# Antibody Fv Variants Against a Sphingobium Head-Tail Joining Protein

The target was the head-tail joining protein of an unclassified Sphingobium.

Target sequence: MRPDEEAALADIRAAFSETVIYTGAGLASKPIPAVRMEDGAPAFQGAGSTLRKITFEIAQADLPSEPRKGDLLVSDGVECKVIDRTRRDDVAAWWLVVQA

Starting Fv, numbered sequentially along each chain: VH: DVQLQESGPSLVKPSQTLSLTCSVTGDSVTSQAWSWIRKFPGNRLEYMGYVNENGDSLYNPSLKSRISITRDTSKNQYYLDLNSVTTEDTATYYCANILLEYWGQGTLVTVSA VL: DIVLTQSPATLSVTPGNSVSLSCRASQSVGYILHWYQQKSHESPRLLIKFANKRISGIPSRFSGSGSGTDFTLSINSVETEDFGMYFCQQDYNQRFTFGGGTKLEIK

Modelled complex:
Amino acid sequence: MRPDEEAALADIRAAFSETVIYTGAGLASKPIPAVRMEDGAPAFQGAGSTLRKITFEIAQADLPSEPRKGDLLVSDGVECKVIDRTRRDDVAAWWLVVQA
Amino acid sequence: DVQLQESGPSLVKPSQTLSLTCSVTGDSVTSQAWSWIRKFPGNRLEYMGYVNENGDSLYNPSLKSRISITRDTSKNQYYLDLNSVTTEDTATYYCANILLEYWGQGTLVTVSA
Amino acid sequence: DIVLTQSPATLSVTPGNSVSLSCRASQSVGYILHWYQQKSHESPRLLIKFANKRISGIPSRFSGSGSGTDFTLSINSVETEDFGMYFCQQDYNQRFTFGGGTKLEIK
């Protein structure tokens, strides 16, 4: 990634990020910036069931190592477990699917 | 289910190094960070430090010059070394995971001449 | 270093009555404050995490509240099995500290 592209990504992340408290990947209850990426309405599961899946984008530079399933992410007081992760080298980030 | 068990000597002489082992079962020592905590006579708890998923350690600043926390991934164990002990280091020593959810049963270490 | 001050140091209660235990942080820890029980000859037991989230298997008579610097553990209708030490603990930003504890004893 070129330096000017890295600077632009940092500006976008700063504008849209929230602080989450992350435990895992070498961190312990560490406040880090994360961008919430909700792809619309809750997953439809039929009557009486709602699954909450949220994707957070976290810069690779903010995680000392690879995030794992079971890592803890706390957003606005809500405890979420990492259930899936996608490495996005094109934007130097991890996309973490979490579930409350 | 995760289980933790401390082992090591129950008596250490002043100026020596206190060395303890925590054996982890039900999880890998590389899957998360792992902690040492001690409880002094009089019920005061002190967090000593942890070794993380990458093998890097973070220590309580009050212990920084005397403490080492390491691990052995082949044995699924992690260790506490506390140098130059005094009678003030007499305590029950616990191992625990990073979130302090799973604790060993503790081992009393007495520092006495 | 974040100091947690628990009060009172000792709390005497008749079983069936309710109590509140206080934990005050020297600076804000947000909601990153946890409560433990330790009975004689046992390891600490996590009761409440993140100020108010009761751990699975902990009786509903235990509840936590607060944020920032002032936190409370409440025990409704204390039972004889509840006597022992209670500690608060924070680990905001990788810095772990414990409160001095409150001893809950029979009146």
């Amino acid at each position: 990634m070129r330096p000017d592209e890295e600077a632009a990504l940092a500006d976008i992340r700063a504008a849209f990020s929230e602080t989450v408290i992350y435990t895992g990947a070498g961190l312990a209850s560490k406040p880090i910036p994360a961008v919430r990426m909700e792809d619309g309405a809750p997953a439809f599961q039929g009557a009486g069931s709602t699954l909450r899946k949220i994707t957070f984008e976290i810069a690779q530079a903010d995680l000392p190592s690879e995030p794992r399933k079971g890592d803890l992410l706390v957003s606005d007081g809500v405890e979420c477990k990492v259930i899936d992760r996608t490495r996005r080298d094109d934007v130097a980030a991890w996309w973490l699917v979490v579930q409350a | 289910d995760v289980q933790l068990q401390e082992s090591g000597p129950s008596l250490v002489k002043p100026s020596q190094t206190l060395s303890l082992t925590c054996s982890v079962t039900g999880d890998s020592v590389t899957s998360q960070a792992w902690s040492w905590i001690r409880k002094f006579p009089g019920n005061r708890l002190e967090y000593m430090g942890y070794v993380n998923e990458n093998g890097d350690s973070l220590y309580n600043p009050s212990l920084k010059s005397r403490i080492s926390i390491t691990r052995d991934t082949s044995k699924n164990q992690y260790y506490l070394d506390l140098n130059s002990v005094t009678t003030e280091d007499t305590a029950t020593y616990y191992c625990a995971n990073i979130l302090l959810e799973y604790w060993g049963q503790g081992t009393l270490v007495t520092v006495s001449a | 270093d974040i100091v947690l001050t628990q009060s009172p140091a000792t709390l005497s209660v008749t079983p069936g009555n309710s109590v509140s235990l206080s934990c005050r942080a020297s600076q804000s820890v947000g909601y990153i404050l946890h409560w433990y029980q330790q009975k004689s000859h046992e390891s600490p037991r996590l009761l409440i995490k993140f100020a108010n989230k009761r751990i699975s298997g902990i009786p509903s008579r235990f509840s936590g509240s607060g944020s920032g610097t002032d936190f409370t553990l409440s025990i409704n209708s204390v039972e004889t099995e509840d006597f022992g030490m209670y500690f608060c603990q924070q680990d905001y930003n990788q810095r772990f500290t414990f409160g001095g504890g409150t001893k809950l004893e029979i009146k």

All structures and outcomes described here were predicted computationally, and none was measured.

## Light-chain G30L

Light-chain G30, in CDR-L1, had no stable target contact. Per the model, binding rose after its replacement with leucine, and this variant became the current lead. The leucine grazed target I21, probably adding a little hydrophobic contact that glycine could not supply.

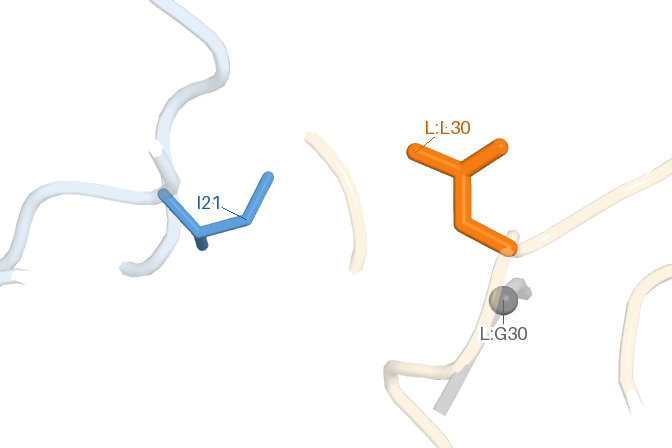
Light-chain G30L beside target I21, with the old residue gray, the new one orange and target residues blue. Here and below, any dashes link polar atoms that lie close in one sampled model; the description keeps to bonds found in a majority of the models.

## Light-chain I32L and N93Y

Light-chain I32 rested against target I21. Light-chain N93, in CDR-L3, formed a backbone-to-backbone hydrogen bond with target S29, hydrogen-bonded to K30 and touched P31. With both replacements, predicted binding weakened sharply. No reliable pose emerged. Tyrosine may have crowded the backbone pairing, but neither change was tested alone.

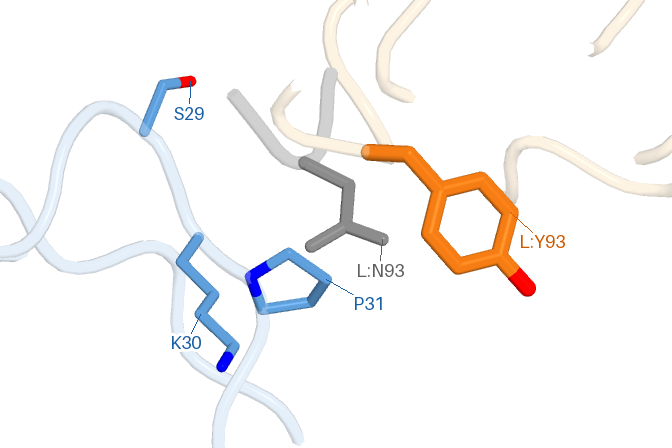
Light-chain N93Y with target S29, K30 and P31.

## Heavy-chain I98L

Heavy-chain I98, in CDR-H3, lay against target A28. After I98L, computed affinity held about level, and the current lead was kept. Leucine still touched A28, suggesting that either isomer fitted, although heavy-chain N52 and L99 lost their packing with target G26 and L72, respectively.

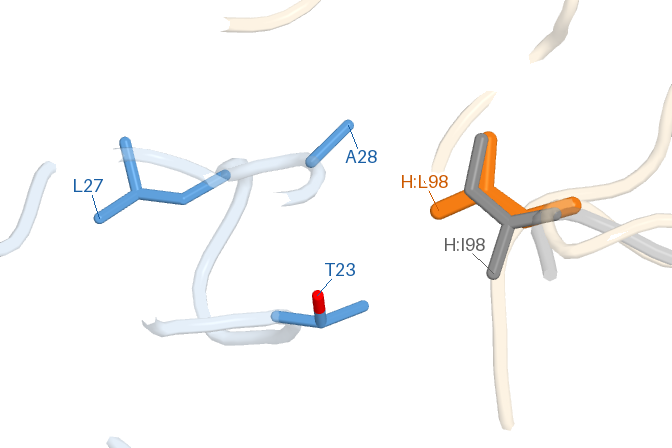
Heavy-chain I98L with target T23, L27 and A28.

## Light-chain Y31L and N93A

Light-chain Y31 contacted target V74 and G77, while light-chain N93 met the target's S29–P31 strand. The doubly replaced variant seemed, in the model, to bind far less strongly than the current lead. It docked differently, with light-chain L31 against target D11, I12 and F16, and light-chain A93 touching target M37 and forming a backbone hydrogen bond to T55. Shrinking both side chains may have removed support for the original pose.

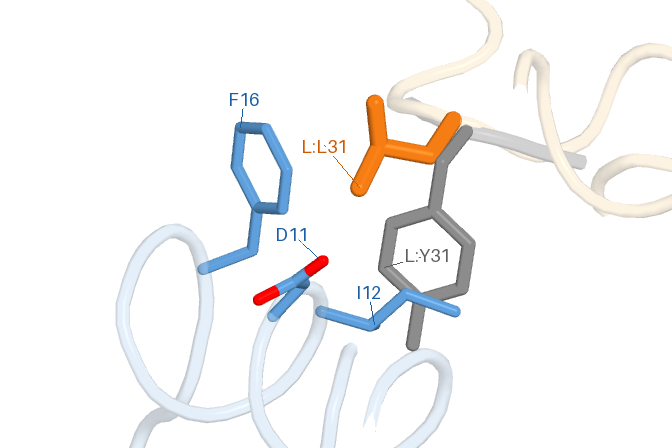
Light-chain Y31L with target D11, I12 and F16, the previous binder superimposed on the new pose.

## Heavy-chain I98L and light-chain I32Q

Heavy-chain I98 touched target A28, and light-chain I32 touched target I21. The predicted consequence of replacing both was strengthened binding, and the variant became the current lead. Both contacts persisted. Light-chain L30 and Y92 now packed against target I21, and light-chain D91 against target S29. Heavy-chain E53 no longer lay close to the like-charged target D71, while the two contacts lost with I98L alone were lost again.

Because I98L alone had been neutral, the gain probably came from I32Q or the combination. The flexible glutamine may have let its neighbors settle closer to the target.

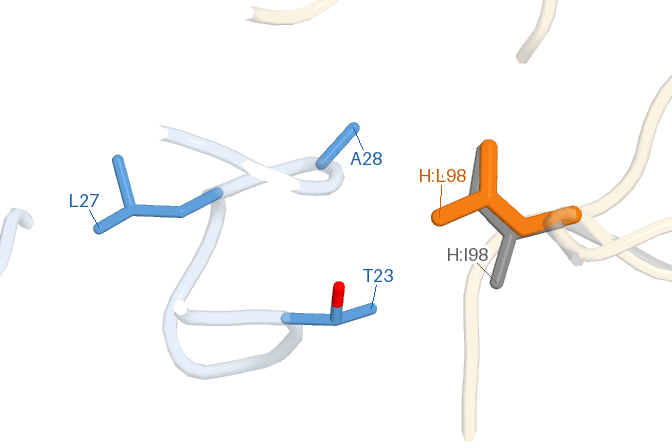
Heavy-chain I98L with target T23, L27 and A28.

## Heavy-chain N54E and light-chain Q32R

Heavy-chain N54, in CDR-H2, hydrogen-bonded to target S65, and light-chain Q32 contacted target I21. Together, the replacements were predicted to strongly disfavor complex formation. The model found no dependable pose. Glutamate may have disrupted the hydrogen bond, or the charged arginine may have suited the nonpolar I21 poorly.

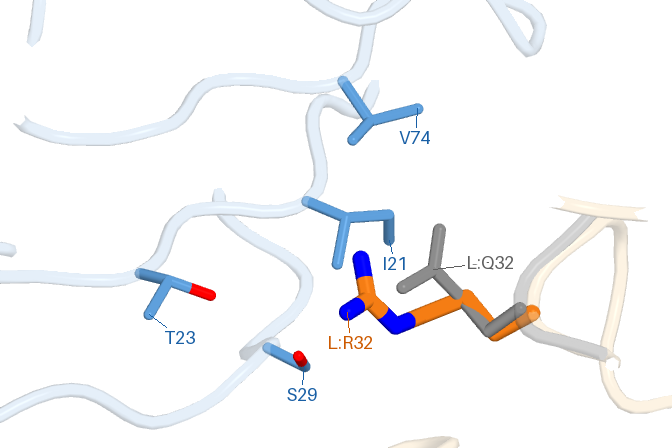
Light-chain Q32R with target I21, T23, S29 and V74, overlaid on the earlier pose.

## Heavy-chain L98R

Heavy-chain L98 packed against target A28. Per the model, binding after L98R fell far below that of the current lead. The binder had no well-defined placement. A long, charged side chain was probably hard to accommodate beside an alanine methyl group, where isoleucine and leucine had both fitted.

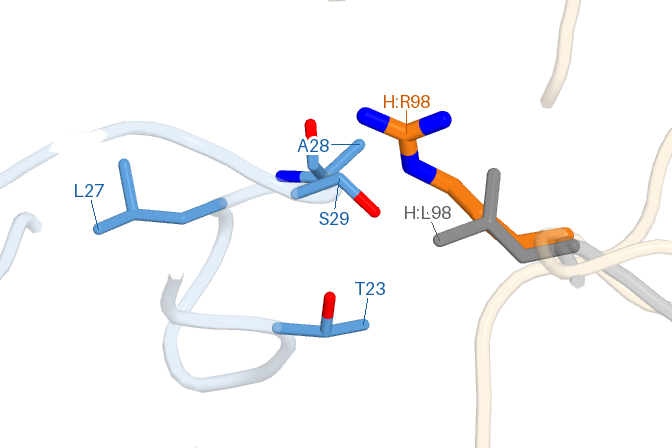
Heavy-chain L98R with target T23, L27, A28 and S29, overlaid on the earlier pose.

## Heavy-chain Y50F

Heavy-chain Y50, in CDR-H2, also bordered target A28. With Y50F, modelled binding weakened greatly. No trustworthy pose remained, although only a hydroxyl had been removed. The tyrosine had shown no hydrogen bond to the target, so the contacts did not explain the loss.

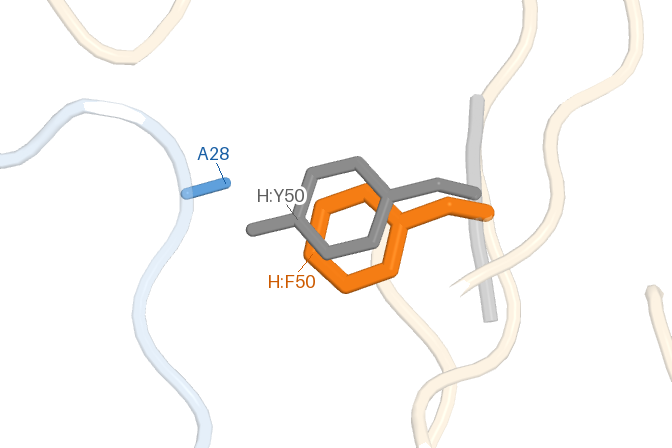
Heavy-chain Y50F with target A28, overlaid on the earlier pose.

## Light-chain Q32I and D91L

Light-chain Q32 touched target I21, and light-chain D91 lay against target S29. As a result of the two replacements, predicted affinity decreased steeply. The pose became uncertain. Isoleucine at position 32 had been tolerated earlier, so suspicion fell on D91L, which put a nonpolar group beside the serine hydroxyl, though it was not tested alone.

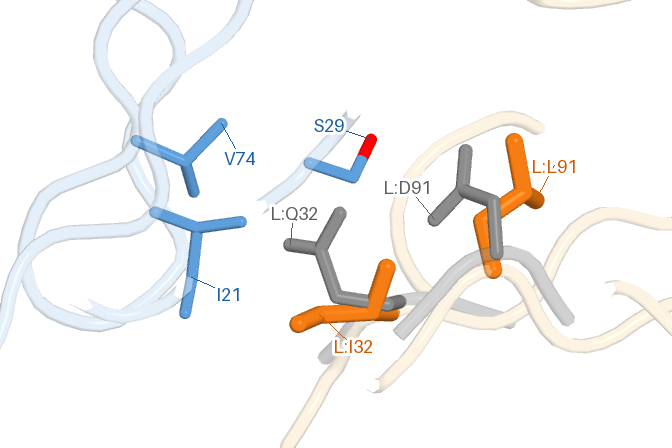
Light-chain Q32I and D91L with target I21, S29 and V74, overlaid on the earlier pose.

## Heavy-chain E53R and N54Y, light-chain L30G and F50N

Heavy-chain E53 touched target G24 and hydrogen-bonded to the backbone of A25 and G26, while heavy-chain N54 bonded to target S65. Light-chain L30 contacted target I21, and light-chain F50 covered target L72, V74 and E79. The variant replacing all four appeared to bind far less strongly than the current lead in the prediction. It had no settled pose. Polar and hydrophobic contacts were probably both disturbed, and no single change could be blamed.

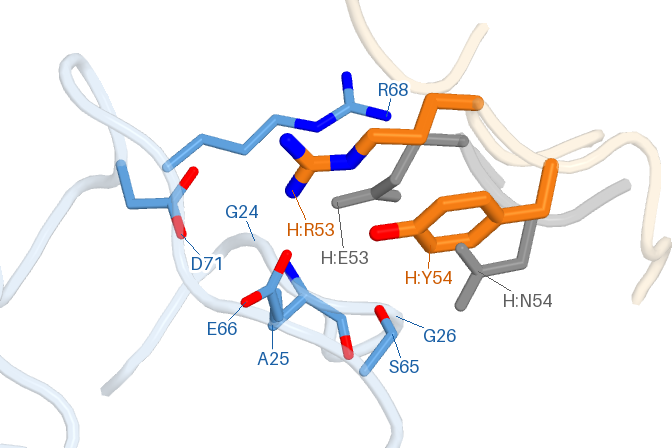
Heavy-chain E53R and N54Y with target G24–G26, S65, E66, R68 and D71, overlaid on the earlier pose.

## Heavy-chain N54R and L98R, light-chain Y92W and F96W

Heavy-chain N54 bonded to target S65, heavy-chain L98 and light-chain F96 touched target A28, and light-chain Y92 contacted target I21 and P31. The computed consequence of these four replacements was greatly weakened binding. No convincing complex formed. L98R alone had done as much, so the other three enlargements could not be judged.

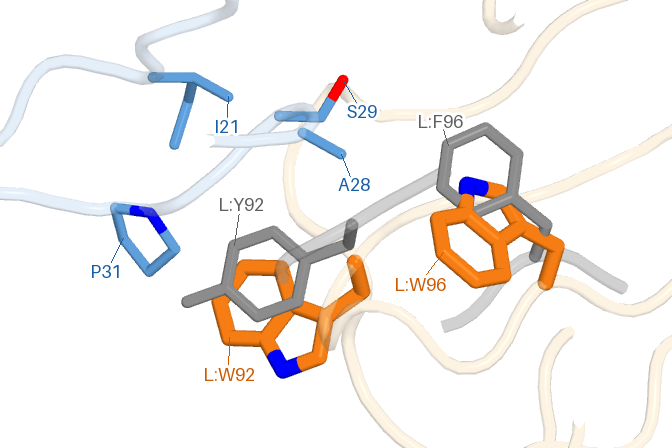
Light-chain Y92W and F96W with target I21, A28, S29 and P31, overlaid on the earlier pose.

## Light-chain N93H

Light-chain N93 paired its backbone with target S29 and touched P31. N93H was predicted to heavily disfavor complex formation. The model could not place the binder reliably. Since variants with tyrosine or alanine here had also fared badly, bulk alone seemed an incomplete explanation. Asparagine may have helped shape CDR-L3 for backbone pairing.

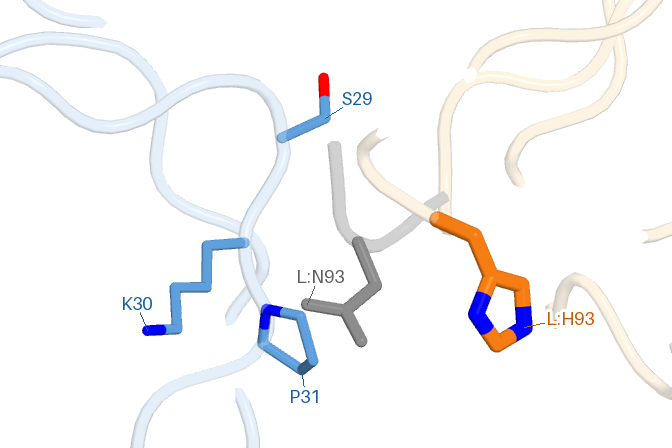
Light-chain N93H with target S29, K30 and P31, overlaid on the earlier pose.

## Light-chain F96I

Light-chain F96, in CDR-L3, packed against target A28. Per the model, binding after F96I dropped far below that of the current lead. Isoleucine made no stable target contact, the pose shifted, and heavy-chain E53 and light-chain L30 lost their packing with target G24 and I21, respectively. The phenyl ring probably provided a reach and shape that isoleucine lacked.

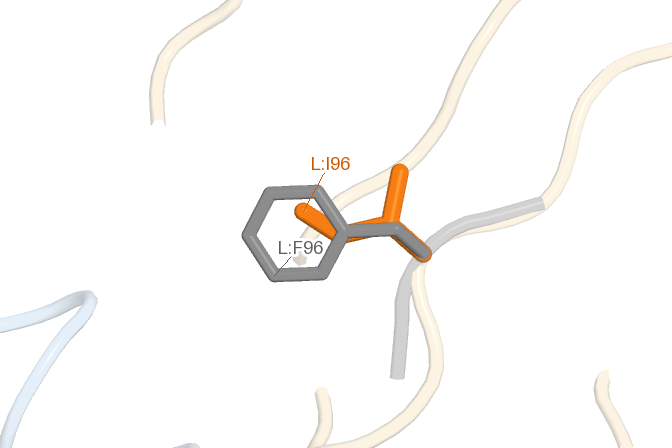
Light-chain F96I, with the previous binder superimposed on the new pose and no target residue near enough to draw.

## Heavy-chain L98F and light-chain F96W

Heavy-chain L98 and light-chain F96 both contacted target A28. With the two replacements, predicted binding weakened markedly. No credible pose was found. Two larger side chains may have overfilled the space around the alanine, although their separate effects were unknown.

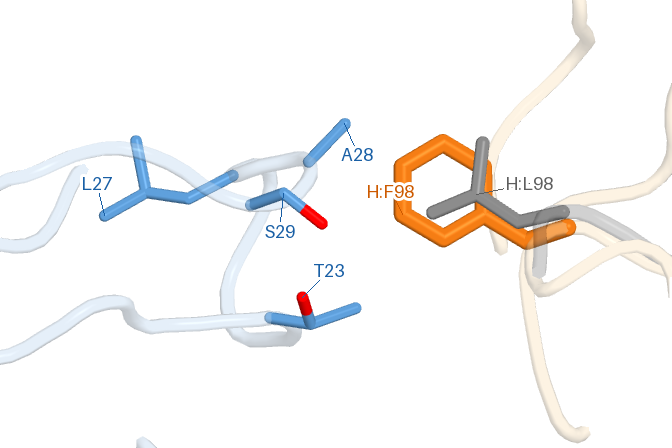
Heavy-chain L98F with target T23, L27, A28 and S29, overlaid on the earlier pose.

## Heavy-chain Q32G and A33G, light-chain I55M and R95Q

Heavy-chain Q32 and A33 lay in CDR-H1, light-chain I55 in CDR-L2 and light-chain R95 in CDR-L3, all without stable target contacts. As a result of the four replacements, computed affinity increased, and the variant became the current lead. The new residues made no stable target contacts either, but heavy-chain L99 gained packing against target T23. An indirect adjustment of the loops was plausible, though no single replacement could be credited.

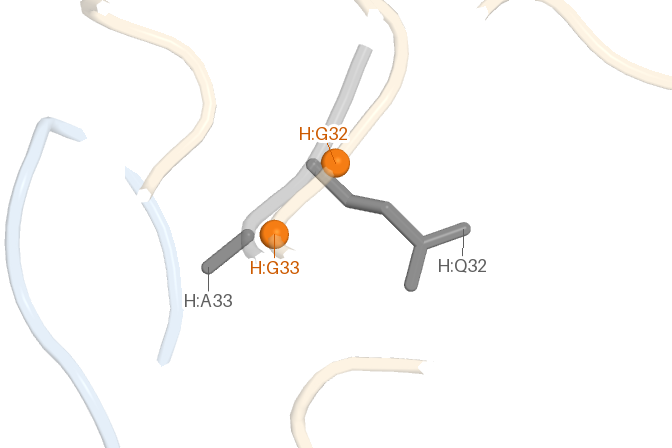
Heavy-chain Q32G and A33G, with no target residue near enough to draw.

## The resulting design

The best design carried heavy-chain Q32G, A33G and I98L with light-chain G30L, I32Q, I55M and R95Q. It had a confidently modelled interface and was predicted to bind far better than the starting Fv.

Final sequence: VH: DVQLQESGPSLVKPSQTLSLTCSVTGDSVTSGGWSWIRKFPGNRLEYMGYVNENGDSLYNPSLKSRISITRDTSKNQYYLDLNSVTTEDTATYYCANLLLEYWGQGTLVTVSA VL: DIVLTQSPATLSVTPGNSVSLSCRASQSVLYQLHWYQQKSHESPRLLIKFANKRMSGIPSRFSGSGSGTDFTLSINSVETEDFGMYFCQQDYNQQFTFGGGTKLEIK

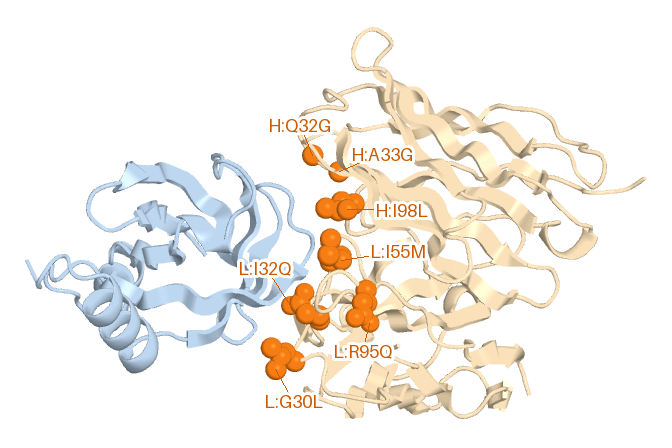
The final complex, with the target pale blue, the binder pale orange and side chains differing from the start as orange spheres.

## What the predictions favored at this target

The interface centered on target A28 and the adjoining S29–P31 strand. Around A28, the predictions favored tyrosine at heavy-chain 50, leucine or isoleucine at heavy-chain 98, and phenylalanine at light-chain 96. Light-chain N93 and Q94 paired with the target backbone, and the polar light-chain D91 hydrogen-bonded to target S29.

Near target I21, the model preferred glutamine at light-chain 32, alongside light-chain Y92. Leucine was favored over glycine at light-chain 30, although its contact did not persist in the final design. Other retained contacts, none tested singly, included heavy-chain N52 and E53 hydrogen-bonding to the target's A25–G26 backbone, heavy-chain N54 bonding to target S65, light-chain F50 covering target V74, and light-chain K49 forming a salt bridge with target E79.

The clearest changes to avoid were arginine at heavy-chain 98, phenylalanine at heavy-chain 50, histidine at light-chain 93 and isoleucine at light-chain 96. Overall, the predictions favored preserving the close fit around target A28 and the backbone hydrogen bonds while adjusting the residues at their margins.